Minibinder edits against an AcrR family transcriptional regulator

Target sequence: MNARKYLKQSAYRKIQKTPIEKLTVKDILEEAEVSKQTFYRYYQDKYALANEIYFELTQQGIIEPSQVNNEADWRRMYKQQFACFREHLPFIKHLYTSRETGCTLDFEIQSTIDFDKAYLKRKGADINDPRILFSLEAKDVGGTYAMRDWILRDMDVDDEEMVERFHLIIPQILVPYYE

Starting binder: PITDSAFYQPLRNAILSVKDDKGDDDAEVTVSDIDSSDLPFVRFFAFSMGMTLEEAVKAVSARL

Modelled complex:
């Protein structure tokens, strides 16, 4: 625990000041006072560490994923996520500047797809149906890119309007499962 | 496969942290051992994979 905690604290502080693509593992290790061997025991690279911090910060408001059951729950989850982005904006923004493989954009796309598949399956959708999968993936990829652009513009649209926009991009085939 | 999950790596690291705190790489880890700050990783992995929390910890532990 202590080594992981020190790595996360160091990475968080450094990324607040500097885009992640400009940081090295060595930069993180020096401040954390953690060995290279210990870093690679937990993380394959700096993005793996950063994505873990990102997930921890942005999901701390969702205590039980199974409690997301309808449109109101989804809207509340988005508002909580957006509040987190605003609270940590320098850090979050500097994660989304990178387009390297395994970056936070890649991680968020995959985590959103994983979550939505489980949600839809629980609501009775056939997640093996190619039309369902196509619609889900298009929504989550497109939505995550839109969210990234908003973050990089310092979130210059208010949260309520963005919640409405994310609701409006739900593909017609999926709408019944999100009501 | 469970290693393709976005939530696999955070759960793996939560389990490793328990083993490191115990000083025993062979320690058996259950949900009650997981630090409260790591519980969201267990919950999201379990939710995404359609497992119980204990099944999730066991499945990921088996790959260490």

The structures here are computer models, and every effect on binding is predicted from them rather than measured.

1. Changing aspartate 4 to glutamine, arginine 12 to glutamate, aspartate 25 to isoleucine and phenylalanine 47 to tyrosine is predicted to be very harmful. The starting design remains the baseline. In it, binder Arg12 hydrogen-bonds to the backbone of target Arg41, Asp25 forms a salt bridge with that arginine, and Phe47 lies against target Pro65, Phe115 and Tyr119, among others. Isoleucine cannot keep the salt bridge, but the variant has no reliable pose, so the cause stays open.

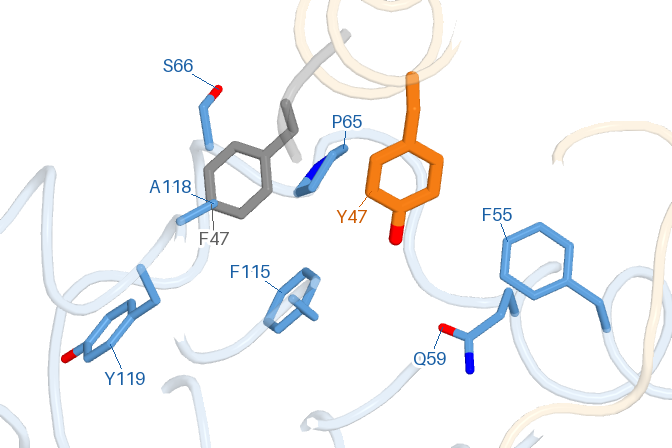
Phenylalanine 47 to tyrosine, overlaid on the earlier pose near Pro65, Phe115 and Tyr119, with the old side chain gray, the new one orange and target residues blue. Dashes in these pictures mark polar contacts in a single prediction; the description keeps to bonds found in a majority of the models.

2. With alanine 6 to aspartate and arginine 12 to valine, the design ranks far lower than the baseline. Binder Ala6 sits in a loop against target Phe107, Gln110 and Ser111, its backbone hydrogen-bonded to Asp114. Asp6 only grazes target Gln44, and Val12 loses the bond to Arg41. A negative charge near Asp114 may be unwelcome, though either edit could be responsible.

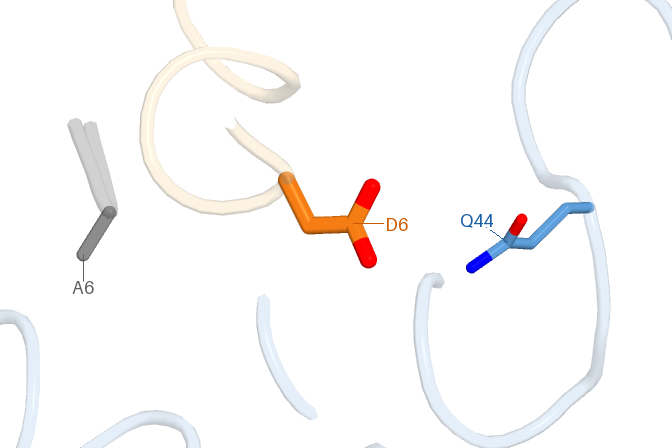
Alanine 6 to aspartate near target Gln44, with the old binder overlaid on the new pose.

3. Phenylalanine 7 to leucine, serine 17 to threonine, phenylalanine 41 to methionine and serine 48 to asparagine together are predicted to weaken binding greatly. In the baseline, binder Phe7 and Phe41 both press on target Phe55, Ser17 hydrogen-bonds to Arg4, and Ser48 touches Asp114. Removing two rings from around Phe55 is a plausible cause, but the variant cannot be placed with confidence.

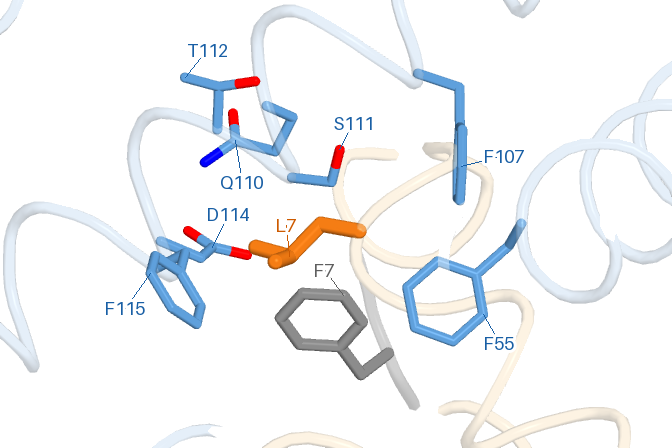
Phenylalanine 7 to leucine, overlaid on the earlier pose near target Phe55, Phe107 and Ser111.

4. The pairing of phenylalanine 7 to isoleucine and phenylalanine 44 to leucine ranks much lower. Ile7 gives up the contacts with target Phe55 and Ser111. Binder Phe44, in the second helix, reaches target Phe55, Gln59, Ile62, Pro65 and Phe115, whereas Leu44 keeps only Gln59. Both replacements are hydrophobic, so shape and reach probably matter here as well.

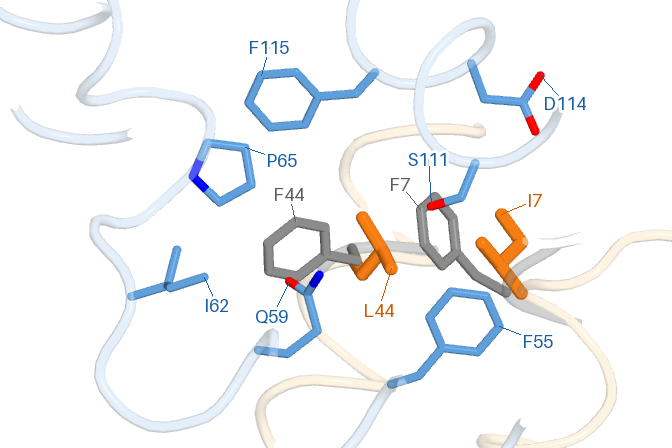
Phenylalanine 44 to leucine and phenylalanine 7 to isoleucine, with target Phe55, Gln59, Pro65 and Ser111.

5. Proline 1 to glycine is predicted to be helpful, and this variant becomes the baseline. Neither residue holds a steady contact with the target from the binder's N-terminus, so the interface offers no explanation.

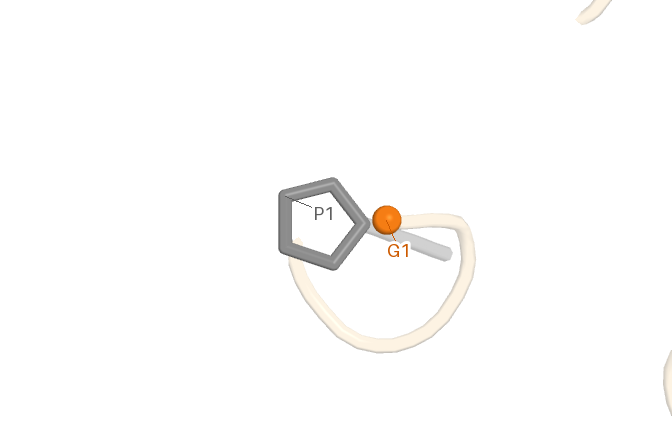
Proline 1 to glycine, with no target residue near enough to draw.

6. Valine 31 to leucine is predicted to be harmless, ranking about level with the baseline, and is not kept. This binder loop position has no lasting contact with the target in either form, which fits the lack of effect.

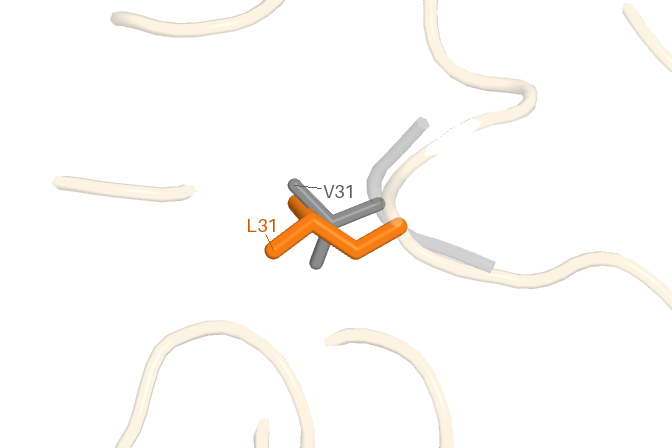
Valine 31 to leucine, with no target residue in drawing range.

7. On its own, arginine 43 to phenylalanine is predicted to weaken binding. Binder Arg43 forms a salt bridge with target Glu64 and a hydrogen bond to the backbone of Ile63. The ring still rests on Glu64 and Pro65 but can make neither polar interaction, which probably accounts for the loss. The baseline keeps its arginine.

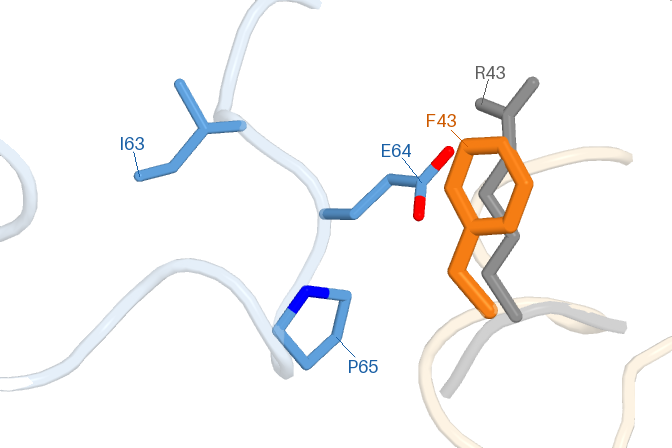
Arginine 43 to phenylalanine beside target Ile63, Glu64 and Pro65.

8. Combining proline 10 to leucine with serine 48 to valine ranks higher, and both edits enter the baseline. In the binder's first helix, Pro10 touches only target Phe55, while Leu10 also reaches Glu52 and Phe107. Val48 settles against target Asp114, which the serine by now only brushes. Fuller packing is a likely reason, though the two contributions cannot be separated.

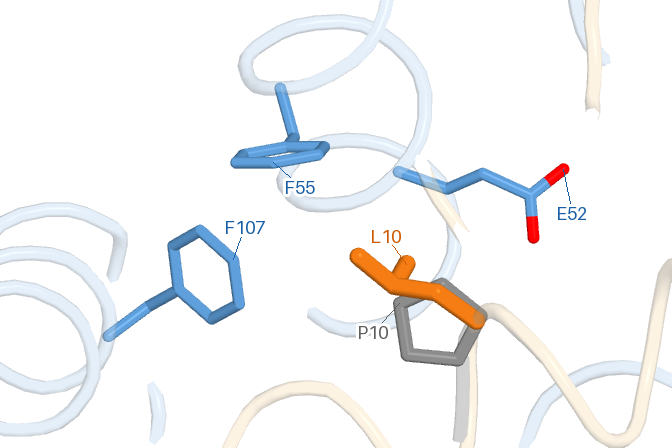
Proline 10 to leucine among target Glu52, Phe55 and Phe107.

9. Phenylalanine 7 to tyrosine, asparagine 13 to phenylalanine, aspartate 25 to threonine and phenylalanine 41 to arginine are jointly predicted to be harmful. Binder Tyr7 keeps its packing and adds a hydrogen bond to target Gln59. Arg41 of the binder gains salt bridges to target Glu52 and Glu56, but approaches the like charges of Arg4 and Lys8. Meanwhile Phe13 loses hydrogen bonds to target Tyr42 and Glu52, and Thr25 loses the salt bridge to the target's Arg41. The costs apparently outweigh the new bonds.

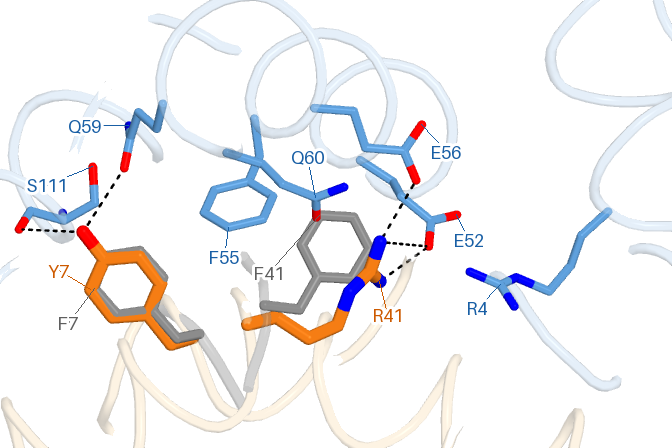
Phenylalanine 41 to arginine and phenylalanine 7 to tyrosine, with target Arg4, Glu52, Phe55, Glu56 and Gln59.

10. A variant with alanine 6 to isoleucine, glutamine 9 to arginine, leucine 10 to isoleucine and phenylalanine 47 to histidine ranks far below the baseline. Of their target contacts, Ile6 retains only Phe107, Ile10 only Glu52 and His47 only Pro65, while Arg9 merely skims Gln44. Histidine may be too polar for the patch around target Phe115, but packing thins in several places at once.

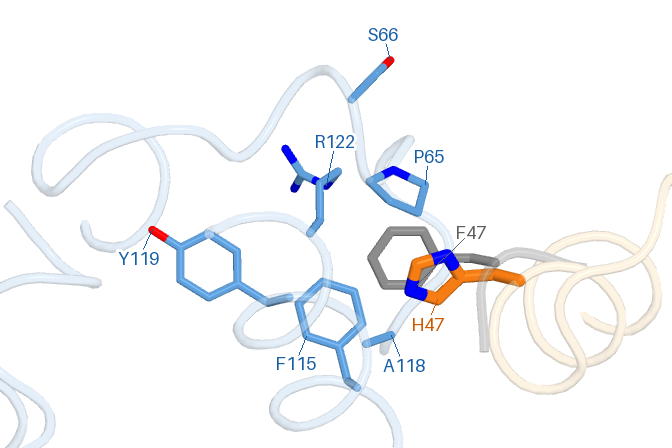
Phenylalanine 47 to histidine near target Pro65, Phe115, Ala118 and Tyr119.

11. Alanine 6 to serine, phenylalanine 7 to tryptophan, leucine 16 to valine and phenylalanine 44 to leucine are predicted to be very harmful as a set. Binder Ser6 loses target Gln110, Ser111 and the bond to Asp114. Yet Trp7 and Leu44 keep their predecessors' partners, and Val16 adds target Arg41 to its contact with Tyr42. The contacts only partly explain so large a drop.

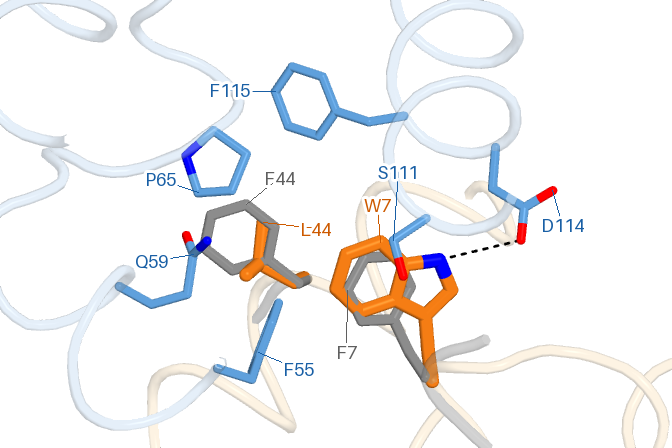
Phenylalanine 44 to leucine and phenylalanine 7 to tryptophan, with target Phe55, Pro65, Ser111 and Phe115.

12. Alanine 6 to proline, glutamine 9 to proline, phenylalanine 44 to methionine and glutamate 54 to aspartate together are predicted to strengthen binding, giving a new baseline. Binder Pro6 keeps the packing on target Phe107, Gln110 and Ser111, without the backbone bond to Asp114. Met44 holds target Phe55, Pro65 and Phe115 but not Gln59, while Pro9 and Asp54 have no steady partners. Added contacts do not explain the gain, though the prolines might stiffen the loop and the start of the first helix.

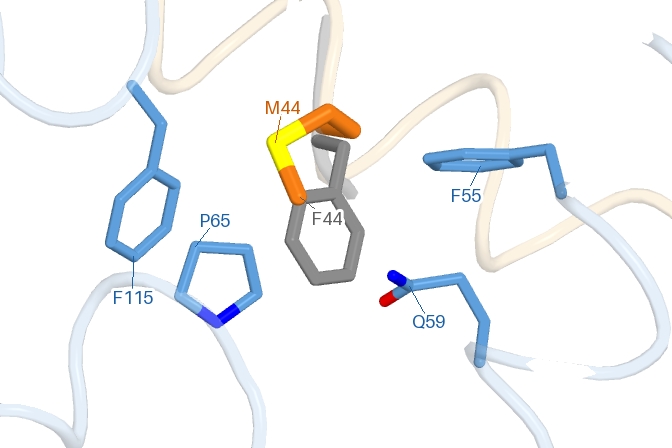
Phenylalanine 44 to methionine with target Phe55, Gln59, Pro65 and Phe115.

13. Serine 5 to asparagine, proline 6 to aspartate, phenylalanine 41 to glutamine and phenylalanine 47 to proline leave the design ranking much lower. No dependable pose emerges. The edits remove binder side chains that cover target Phe107, Phe55 and Phe115, and a proline at 47 could also distort the second helix.

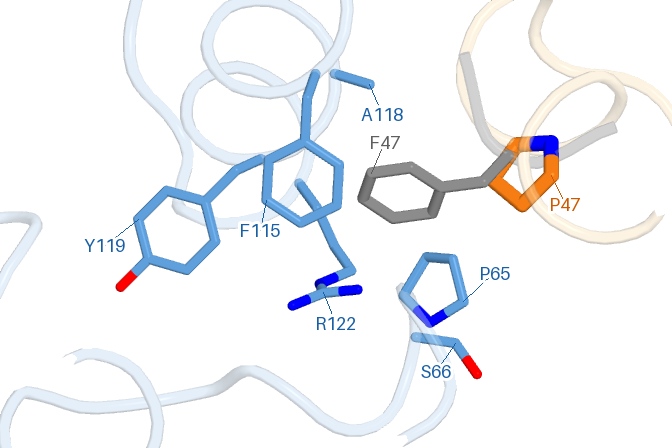
Phenylalanine 47 to proline, overlaid on the earlier pose near target Pro65, Phe115 and Tyr119.

14. Making phenylalanine 7 to leucine alongside leucine 10 to valine is predicted to weaken binding sharply. Binder Leu7 keeps target Phe55 but loses Ser111, and Val10 keeps Glu52 but loses Phe55. These smaller side chains probably leave the surface around Phe55 underfilled.

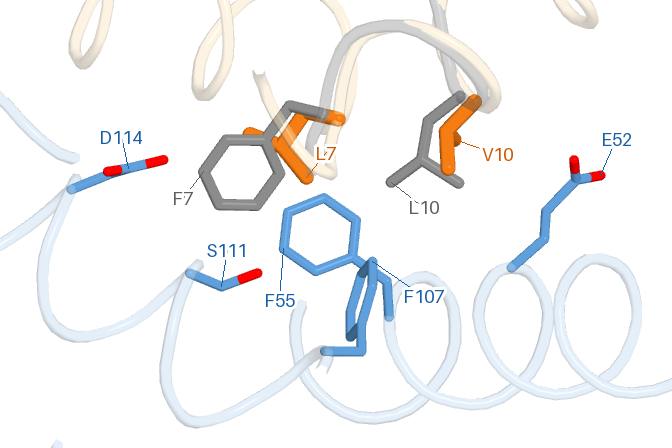
Leucine 10 to valine and phenylalanine 7 to leucine, with target Glu52, Phe55 and Ser111.

15. The combination of leucine 10 to glutamate, asparagine 13 to aspartate, aspartate 21 to histidine and valine 48 to leucine is predicted to be very harmful. In the baseline, binder Leu10 rests against target Glu52 and Asn13 hydrogen-bonds to it. Putting acids at both positions could cause repulsion, but the modelled pose is too uncertain to confirm that.

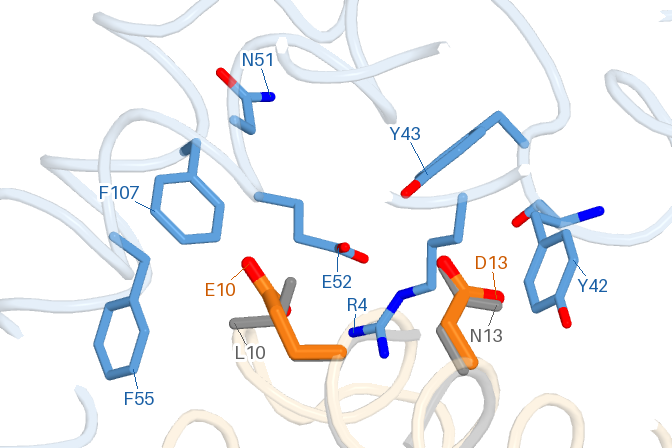
Leucine 10 to glutamate and asparagine 13 to aspartate, overlaid on the earlier pose near target Tyr42, Glu52 and Phe55.

16. With proline 6 to serine, leucine 16 to arginine, serine 37 to alanine and phenylalanine 47 to leucine, the variant ranks lower. Binder Ser6, Arg16 and Ala37 gain hydrogen bonds to target Asp114, Arg41 and Gln60, respectively. However, Ser6 leaves Phe107, Arg16 brings its positive charge close to Arg41, and Leu47 no longer reaches Ala118 or Tyr119. The extra bonds seem not to make up for this.

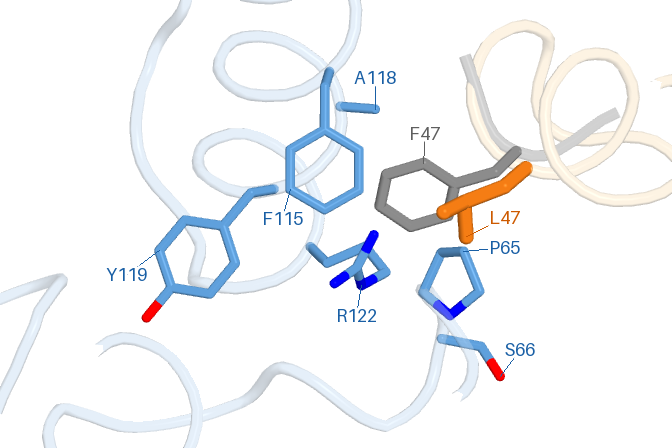
Phenylalanine 47 to leucine near target Pro65, Phe115, Ala118 and Tyr119.

Variant 12 is the best design overall, ranking far higher than the start with a confidently predicted interface. It carries Gly1, Pro6, Pro9, Leu10, Met44, Val48 and Asp54.

Final binder: GITDSPFYPLLRNAILSVKDDKGDDDAEVTVSDIDSSDLPFVRMFAFVMGMTLDEAVKAVSARL

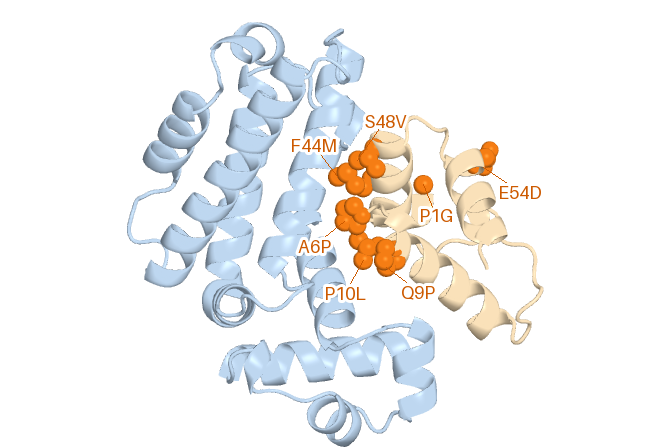
The final complex, with the target pale blue, the binder pale orange and the side chains that differ from the start as orange spheres.

The predictions favor a binder that surrounds target Phe55 with well-fitted hydrophobic side chains: phenylalanine at 7 and 41, leucine at 10, and methionine or phenylalanine at 44. They also favor Phe47 across the target's Pro65, Phe115 and Tyr119 patch, a compact proline or alanine at 6 against Phe107, and valine at 48. Most of these preferences are inferred from grouped edits.

Around that core, the favored design keeps its polar partners. Binder Arg43 pairs with target Glu64, the one polar preference tested alone. Binder Asp20 and Asp25 pair with target Arg41, Asp38 pairs with Arg4, and Asn13 bonds to Tyr42 and Glu52. The models suggest avoiding shorter branched side chains at 7 and 10, acids at 6, 10 and 13, positive charges near the target's Arg4 and Arg41, and hydrogen bonds gained at the expense of packing.